Biochemist: The target is a protein-tyrosine-phosphatase from a decapod, and the binder is a nanobody. The site poses a mixed chemical problem: leucines, a methionine and phenylalanines offer greasy surface, but a lysine, acidic side chains and exposed backbone lie among them. A binder has to cover the grease without leaving the polar groups unsatisfied. Both sequences are numbered straight along the chain.

Target sequence: MMDAGRWELGLSHVWTGLWVGAARAITTHELSTRGITTLVWATPEVDPPDLSDKVRIVKVLIKDDPDQDISPYFPVVAEAFKECRVCGKNGMAVVCRVGVSRSASLALAALVGQTDLKQMTLRQAYYTIKAARPFVRPNYGFFSQLITYETEVRGRATVMMQDSPYEAGEKVPDVYLEELKQSMGSTFTSFFPL

Starting nanobody: QVQLQESGGGLVQPGGSLRLSCAASGRIPSNYDASWFRQAPGKEREFVAVALALGGYTFYADSVQGRFTVSRDDAKNTVYLQMNSLKPEDTAVYYCAIITLSRFGVKIDYWGQGTQVTVSS

Modelled complex:
Amino acid sequence: MMDAGRWELGLSHVWTGLWVGAARAITTHELSTRGITTLVWATPEVDPPDLSDKVRIVKVLIKDDPDQDISPYFPVVAEAFKECRVCGKNGMAVVCRVGVSRSASLALAALVGQTDLKQMTLRQAYYTIKAARPFVRPNYGFFSQLITYETEVRGRATVMMQDSPYEAGEKVPDVYLEELKQSMGSTFTSFFPL
Amino acid sequence: QVQLQESGGGLVQPGGSLRLSCAASGRIPSNYDASWFRQAPGKEREFVAVALALGGYTFYADSVQGRFTVSRDDAKNTVYLQMNSLKPEDTAVYYCAIITLSRFGVKIDYWGQGTQVTVSS
């Protein structure tokens, strides 16, 4: 899990009409300037702020825990995002405490669930979100559930779980190993984040 | 309280092979991760290869991929670097290191003394 002291705490524009970030970035002003009309609030330990009646709030009562079953929320968030897409200029934000795991996982489900987007596989969605918000890192349990969801809605998986290099007995998605390999192929100074 | 000693360096002709060894002694953590680095004169120390304990993963710098193989003998606490098809550009002091791997990056915990590899016609 990312350190709570990271300086990047805002909303990242990860795809057309879709933002991912930390709950502390949410204000009426921040939502209105971005055209955000649906807010997925995945940090049940804190109540959402008072917001305009024009913002639909979808509360997702989950912990950032690999054993937490998050999968019932995947179709809910995917349907909410589909509604935003159909209405045009309506946007959706997905937030949790830090914007690393819970919100990233739900945003991945939102994209994967858009099955009219044939190229938006789980693998593509991960790299799309990662490019816009580089420190996203769904926990391994959430990623395993996303792989199952992709298989269910798209008929195949594009990410596979592999043995973790970090912790004995854990599995991690193969995209994490691809990222690790790329970081090892850089100069020594590139291994330490700024 | 970990000591790393490299051996196996020397002079070799282009196209030749060498095998480097790195013997670890002292209070060695179980499941330690080990890496090879190299430093040519006037250049920064650069990553060469890593052998991770958990999962048995190995990764290589692009410049050595397909020519170098890193391996481990955990019973002897020794890490090896098999270097084939050597080029003059591979001339450097080679260091082994014990590293700590995390989701946030890589930390070098211990360095070896280094062994010279010279590839010259």
């Amino acid at each position: 899990m990312m350190d709570a002291g990271r300086w990047e705490l805002g909303l990242s524009h990860v795809w057309t009409g879709l933002w991912v970030g930390a709950a502390r970035a949410i204000t009426t002003h921040e939502l209105s300037t971005r055209g955000i009309t649906t807010l997925v609030w995945a940090t049940p330990e804190v109540d959402p702020p008072d917001l305009s009646d024009k913002v639909r709030i979808v509360k997702v009562l989950i912990k950032d825990d690999p054993d937490q079953d998050i999968s019932p929320y995947f179709p809910v968030v995917a349907e909410a995002f589909k509604e935003c897409r159909v209405c045009g200029k309506n946007g959706m934000a997905v937030v949790c405490r830090v914007g690393v795991s819970r919100s990233a996982s739900l945003a991945l489900a939102a994209l994967v669930g858009q099955t009219d987007l044939k190229q938006m596989t789980l693998r593509q969605a991960y790299y799309t979100i990662k490019a816009a918000r580089p420190f996203v890192r769904p926990n391994y349990g959430f990623f395993s559930q996303l792989i199952t969801y992709e298989t269910e809605v798209r008929g195949r998986a594009t990410v596979m779980m592999q043995d973790s290099p970090y912790e004995a007995g854990e599995k991690v998605p193969d995209v994490y190993l691809e990222e690790l390999k790329q970081s090892m192929g850089s100069t020594f100074t590139s291994f330490f984040p700024l | 309280q970990v000591q790393l000693q490299e051996s196996g360096g020397g002079l070799v002709q282009p196209g030749g092979s060498l095998r480097l060894s790195c013997a670890a002694s002292g209070r060695i953590p179980s499941n330690y991760d080990a890496s090879w680095f190299r430093q040519a004169p006037g250049k920064e120390r650069e990553f060469v290869a890593v052998a991770l304990a958990l999962g048995g993963y190995t990764f290589y710098a692009d410049s050595v991929q397909g020519r170098f193989t890193v391996s481990r003998d955990d019973a002897k606490n020794t890490v090896y670097l098999q270097m084939n098809s050597l080029k003059p550009e591979d001339t450097a002091v080679y260091y082994c290191a014990i590293i700590t791997l995390s989701r946030f990056g890589v930390k070098i915990d211990y360095w070896g003394q280094g062994t010279q590899v010279t590839v010259s016609s």

Structural biologist: One caution first: the structures and the outcomes are all computed, and the calls on binding reflect how good the modelled interface looks, with no experiment behind them. In the starting model, the binder's F59 lies on the target's L180 and K181, L54 on P165, E167 and A168, and V106 on M184 and F191. The binder's Y57 hydrogen-bonds to the backbone of D163, and its R103 forms a salt bridge with E170.

Biochemist: The first variant makes four swaps: A to S at position 53, G to N at 55 and Y to F at 57, all in CDR2, plus G to F at 105 in CDR3. How does it compare with the start?

Structural biologist: Predicted binding is reduced, so the start remains the running best. N55 gains a hydrogen bond to the backbone of the target's S164, where G55 has only slight contact. F57 still packs against D163, P165 and L177, but the hydrogen bond from Y57 to the D163 backbone is gone. Neither S53 nor F105 makes a lasting contact. Losing the tyrosine's hydroxyl may contribute, but four swaps together can't prove it.

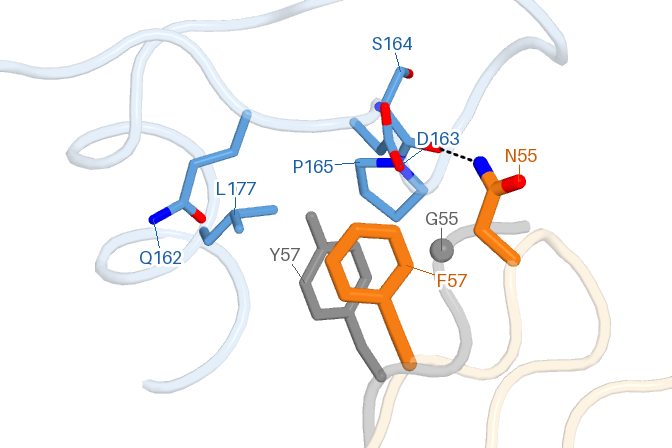
The swaps Y to F at position 57 and G to N at position 55 near target residues Q162, D163, S164, P165 and L177, with the old side chains gray, the new ones orange and the target's residues blue. Each close-up shows one of several predicted models, with close polar atoms joined by dashes; only those that persist from model to model count as bonds in the text.

Biochemist: Next, from the same start: V to I at position 50 and F to Q at 59 in CDR2, with F to Y at 104 and I to Y at 108 in CDR3.

Structural biologist: This variant is much less likely to bind, by the model, and the start stays in place. The model gives no trustworthy placement, so only the old contacts can be read. V50 packs on the target's M184, F59 on L180 and K181, and I108 on F188, while F104 has only light contact. Q59 puts a polar side chain where an aromatic one covers a leucine, which may hurt, but the swaps aren't separated.

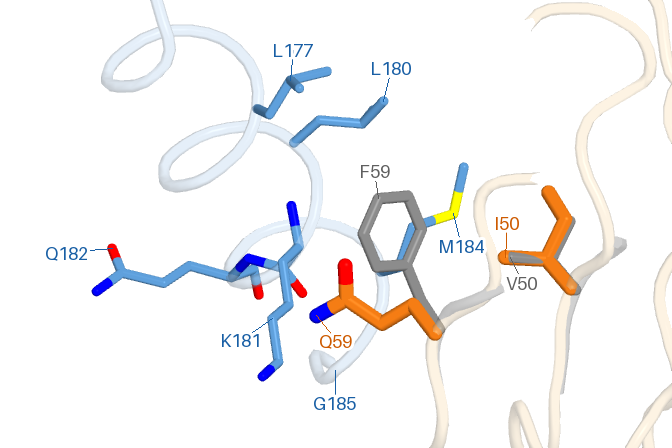
The swaps F to Q at position 59 and V to I at position 50, with the variant laid onto the earlier design's pose, near target residues L177, L180, K181, Q182, M184 and G185.

Biochemist: Now a single swap in CDR3: S to T at position 102. It adds one methyl group and keeps the hydroxyl.

Structural biologist: The predicted effect is positive, and T102 is carried forward in the new running best. The contacts don't explain why. T102 grazes the target's Y166 just as S102 does. The binder shifts, and R103 gives up Y166 and its salt bridge with E170 to lie against R137, while F104 gains F135. The swap is alone, so the gain belongs to it, but its cause stays open.

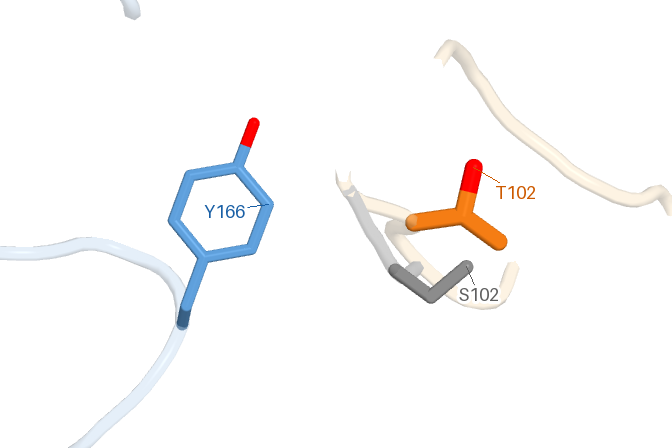
The swap S to T at position 102 near target residue Y166.

Biochemist: With T102 in place, the next variant changes G to L at position 105, also in CDR3.

Structural biologist: It is predicted to impair binding badly, so G105 stays. The glycine lightly meets the target's L180 and S183, whereas L105 finds no steady contact at all. The binder moves again: R103 recovers Y166 and the salt bridge with E170, but loses R137, and F104 loses F135. The added bulk probably isn't accommodated well, and the recovered salt bridge doesn't make up for it.

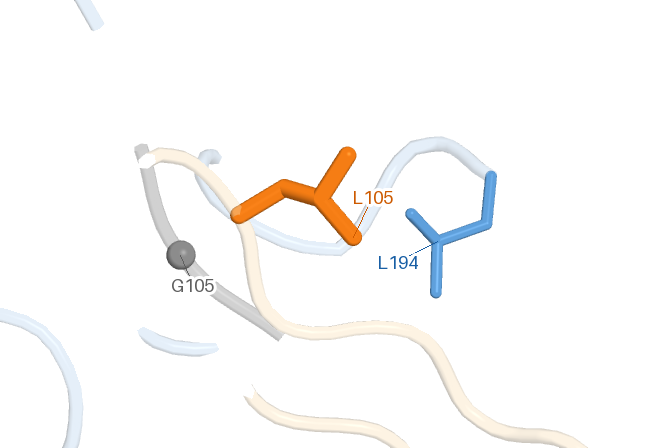
The swap G to L at position 105, with the old binder laid onto the new pose, near target residue L194.

Biochemist: Four swaps come next on the running best: V to L at position 50, L to M at 54 and F to A at 59 in CDR2, and I to F at 108 in CDR3.

Structural biologist: Predicted binding is greatly reduced, and nothing is kept. No reliable arrangement emerges for the variant. Before the change, V50 packs on the target's M184, L54 on P165, E167 and A168, and F59 on K181; I108 has no steady partner in this pose. Cutting F59 down to alanine removes most of a large side chain, a plausible cost, but the blame can't be divided.

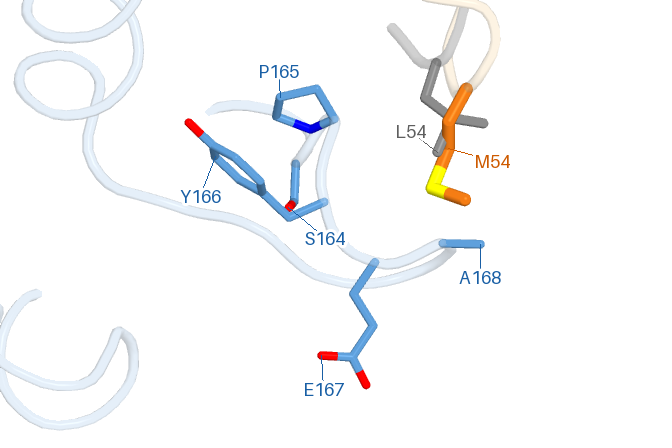
The swap L to M at position 54 near target residues S164, P165, Y166, E167 and A168.

Biochemist: Another set of four: Y to G at position 57 in CDR2, then I to L at 99, T to A at 102 and R to L at 103 in CDR3.

Structural biologist: By the model, this one is far less likely to bind, and the running best stands. Again there is no dependable placement. Y57 starts out packed on D163, P165 and L177, with its hydrogen bond to the D163 backbone, and R103 lies on R137. G57 has no side chain with which to keep any of that, which may matter. T102 has only a light touch on Y166, and I99 has no steady contact to lose.

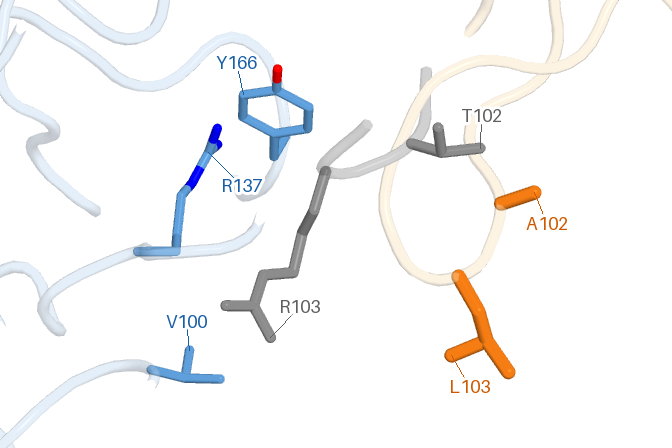
The swaps R to L at position 103 and T to A at position 102, with the variant laid onto the earlier design's pose, near target residues V100, R137 and Y166.

Biochemist: The next variant combines N to R at position 31 in CDR1, F to W at 59 in CDR2, and G to I at 105 and V to I at 106 in CDR3.

Structural biologist: Predicted binding is improved, and all four swaps join T102 in the new running best. W59 covers the target's L180, K181 and M184, where F59 packs on K181 alone. I106 extends V106's contacts with M184 and F188 to L180 and S183, and a backbone-to-backbone hydrogen bond with F188 appears. R31 and I105 make only light contacts. The larger greasy side chains at 59 and 106 probably help, though this variant can't share out the credit.

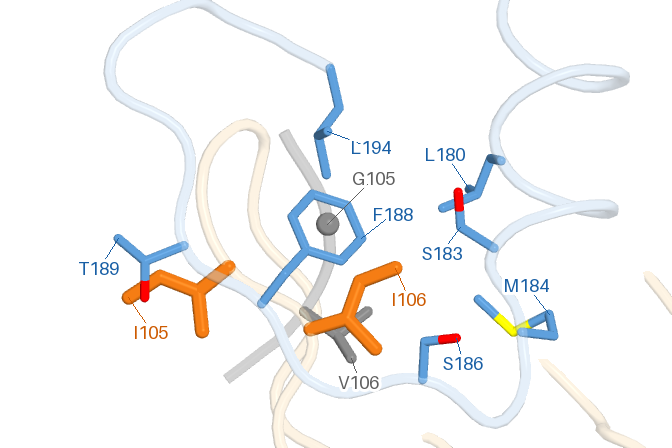
The swaps V to I at position 106 and G to I at position 105 near target residues L180, S183, M184, S186, F188, T189 and L194.

Biochemist: Then position 59 is tested by itself on that background: W to A.

Structural biologist: The predicted effect is strongly negative, and W59 stays. The tryptophan packs on the target's L180, K181 and M184, while the model settles on no confident position for the variant. Alanine is too small to cover that surface, which is the likely reason. Because nothing else changes, the loss can be put down to this swap.

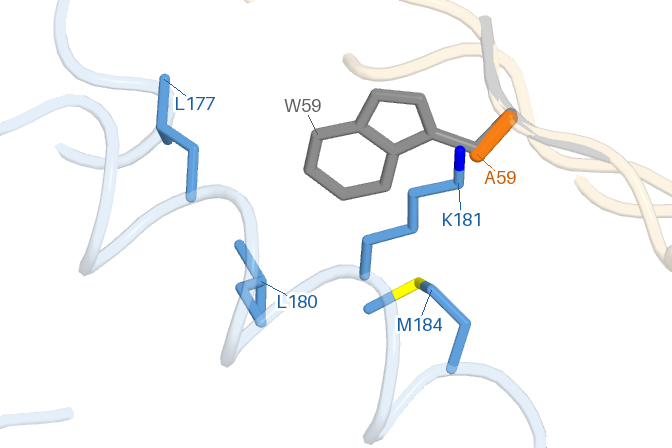
The swap W to A at position 59, with the variant laid onto the earlier design's pose, near target residues L177, L180, K181 and M184.

Biochemist: Position 106 gets a single swap too, I to K, which puts a positive charge in the middle of CDR3.

Structural biologist: It is predicted to impair binding severely, so I106 remains. K106 does find hydrogen bonds to the backbone of S183 and S186. It gives up the isoleucine's packing on L180, S183, M184 and F188, along with the backbone pairing with F188. The binder also shifts, and R103 loses both Y166 and its salt bridge with E170. A charged side chain is probably a poor replacement for a greasy one here.

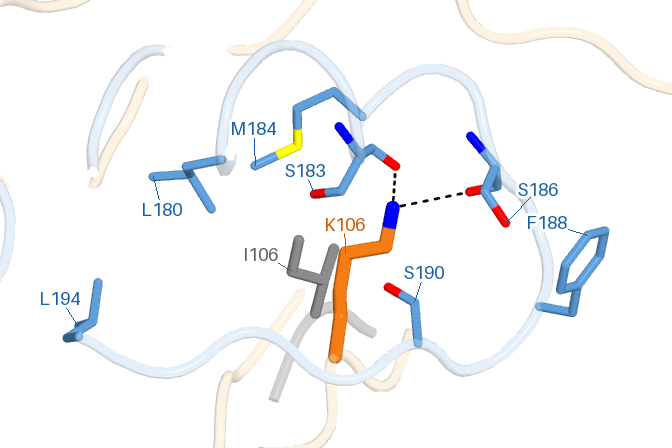
The swap I to K at position 106 near target residues L180, S183, M184, S186, F188, S190 and L194.

Biochemist: Back to position 59 for a milder change: W to F, alone.

Structural biologist: This variant is less likely to bind, by the model, though the drop is smaller than with alanine. F59 stays on the target's L180 and K181 but loses M184. Elsewhere, F37 trades G185 for F188, and I106 loses S183. Phenylalanine is aromatic but smaller, so reduced coverage is a reasonable explanation. W59 is kept.

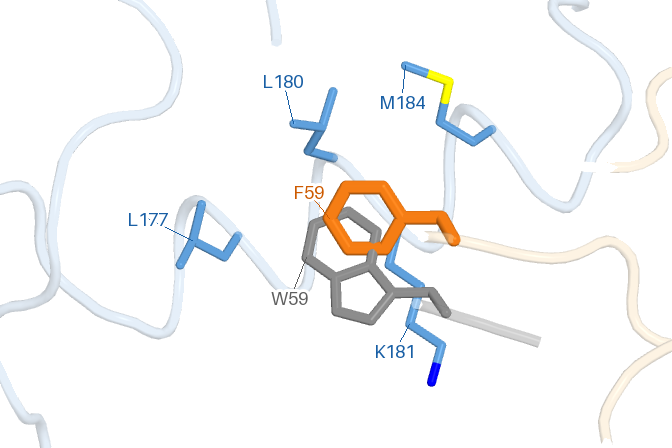
The swap W to F at position 59 near target residues L177, L180, K181 and M184.

Biochemist: What about more bulk at position 54 in CDR2, with L to W as the only swap?

Structural biologist: Predicted binding falls a long way, and L54 stays. The contacts at this position don't show why: both side chains pack on P165, Y166, E167 and A168. What changes is the rest of the interface. The binder shifts, F47 moves off M184 and onto F188, and F37 leaves G185 for F188. The extra size may force that shift, but this is only an inference.

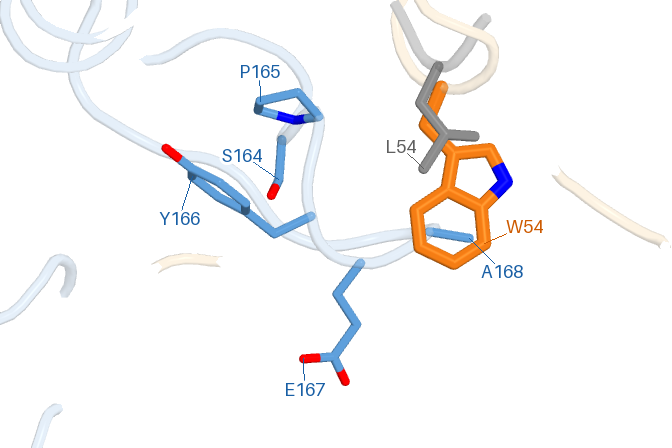
The swap L to W at position 54 near target residues S164, P165, Y166, E167 and A168.

Biochemist: Four swaps again: W to F at position 59, with I to L at 99, F to R at 104 and I to T at 105 in CDR3.

Structural biologist: The predicted effect is negative, and the running best holds. F59 again keeps L180 and K181 without M184. F104 starts out packed on the target's F192 and P193, with a backbone-to-backbone hydrogen bond to S190; R104 has no steady contact, nor does T105. W59F is already unfavorable alone, and trading an aromatic for a charge at 104 may add to the loss, but that part isn't isolated.

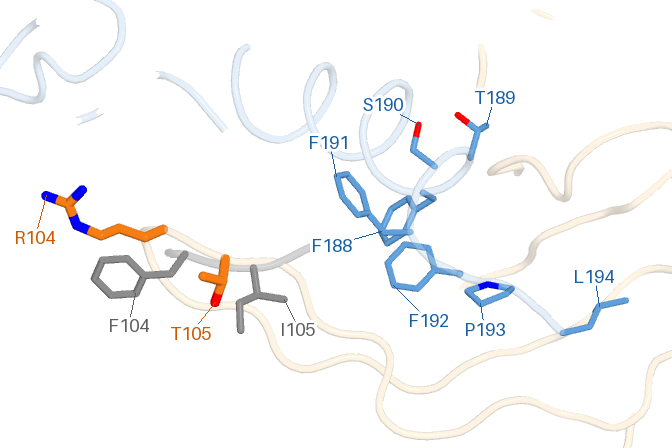
The swaps F to R at position 104 and I to T at position 105 near target residues F188, T189, S190, F191, F192, P193 and L194.

Biochemist: And L to V at position 54, together with R to Q at 103, F to L at 104 and I to L at 106?

Structural biologist: By the model, binding becomes much less likely, and none of these swaps is adopted. No believable placement comes out. In the running best, R103 packs on Y166 and P193 and forms salt bridges with both E167 and E170. Glutamine has no charge with which to keep those, a likely cost. L54, F104 and I106 change at the same time, so the share of each is unknown.

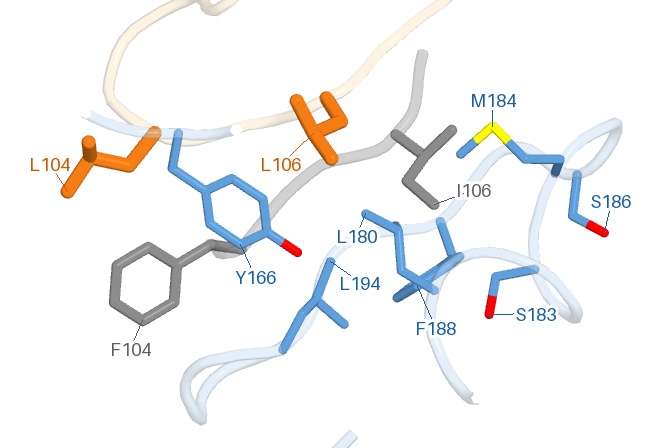
The swaps F to L at position 104 and I to L at position 106, with the variant laid onto the earlier design's pose, near target residues Y166, L180, S183, M184, S186, F188 and L194.

Biochemist: The next set is V to M at position 50, L to M at 52 and G to H at 55 in CDR2, with I to Y at 106 in CDR3.

Structural biologist: It is predicted to impair binding heavily, and the running best is unchanged. The model can't place this variant with confidence. V50 packs on M184 beforehand, L52 and G55 have only light contacts, and I106 has its packing and its backbone pairing with F188. Tyrosine is larger and more polar than isoleucine, which may suit that spot poorly, but the swap is not tested alone.

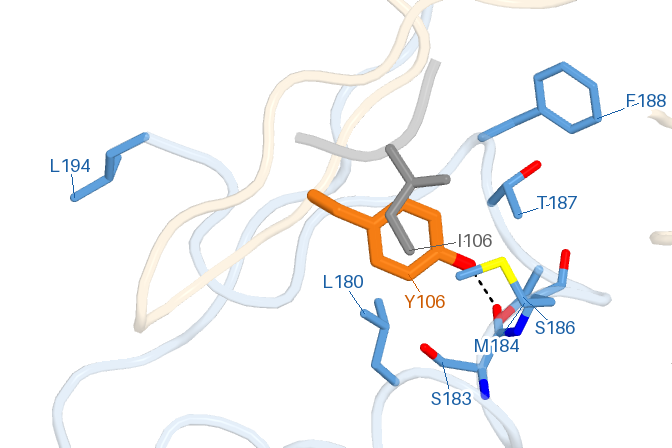
The swap I to Y at position 106 near target residues L180, S183, M184, S186, T187, F188 and L194.

Biochemist: One more group: Y to N at position 57, R to K at 103, F to M at 104 and I to F at 106. The lysine keeps the positive charge.

Structural biologist: Predicted binding is sharply reduced, and the variant is set aside, again without a dependable pose. Y57 packs on L177 and hydrogen-bonds to the D163 backbone; asparagine is polar too, but smaller and not aromatic, so it may cover less. The variant can't say whether lysine would serve at 103, because the other three contact positions change with it.

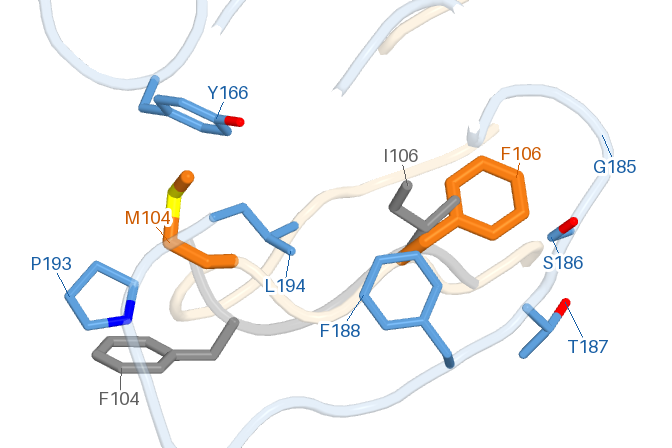
The swaps I to F at position 106 and F to M at position 104, with the variant laid onto the earlier design's pose, near target residues Y166, G185, S186, T187, F188, P193 and L194.

Biochemist: So which design finishes as the best?

Structural biologist: The one with R31, W59, T102, I105 and I106. It is far more likely to bind than the start, by the model, though its predicted interface is only moderately confident.

Final design: QVQLQESGGGLVQPGGSLRLSCAASGRIPSRYDASWFRQAPGKEREFVAVALALGGYTWYADSVQGRFTVSRDDAKNTVYLQMNSLKPEDTAVYYCAIITLTRFIIKIDYWGQGTQVTVSS

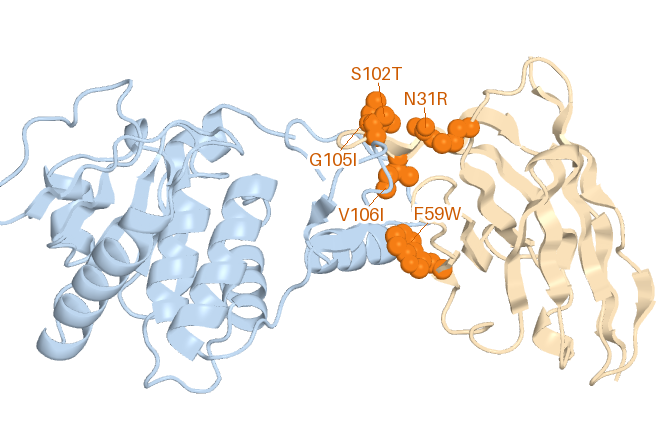
The whole final complex, with the target pale blue, the binder pale orange and the side chains that differ from the start shown as orange spheres.

Biochemist: What, then, does this target want from a binder?

Structural biologist: The predictions favor a large aromatic at position 59, over the target's L180, K181 and M184. Tryptophan does best there; phenylalanine is worse and alanine much worse, each tested alone. At 106 they favor a greasy, branched side chain against L180, M184 and F188. Lysine alone is very unfavorable, while leucine, tyrosine and phenylalanine appear only in groups that fail.

Biochemist: And the other positions?

Structural biologist: Leucine is the safe choice at 54, beside P165 and A168, since tryptophan alone is strongly unfavorable. Threonine is favored at 102, for reasons the contacts don't reveal. At 105, leucine alone is harmful on the earlier background, while isoleucine arrives within a successful group, so its own value is unknown, as is that of R31. Keeping Y57 near D163, R103 near E167 and E170, and F104 near F192 and P193 is prudent, but their replacements are tested only in groups. The clearest things to avoid are a small side chain at 59, a charge at 106 and extra bulk at 54.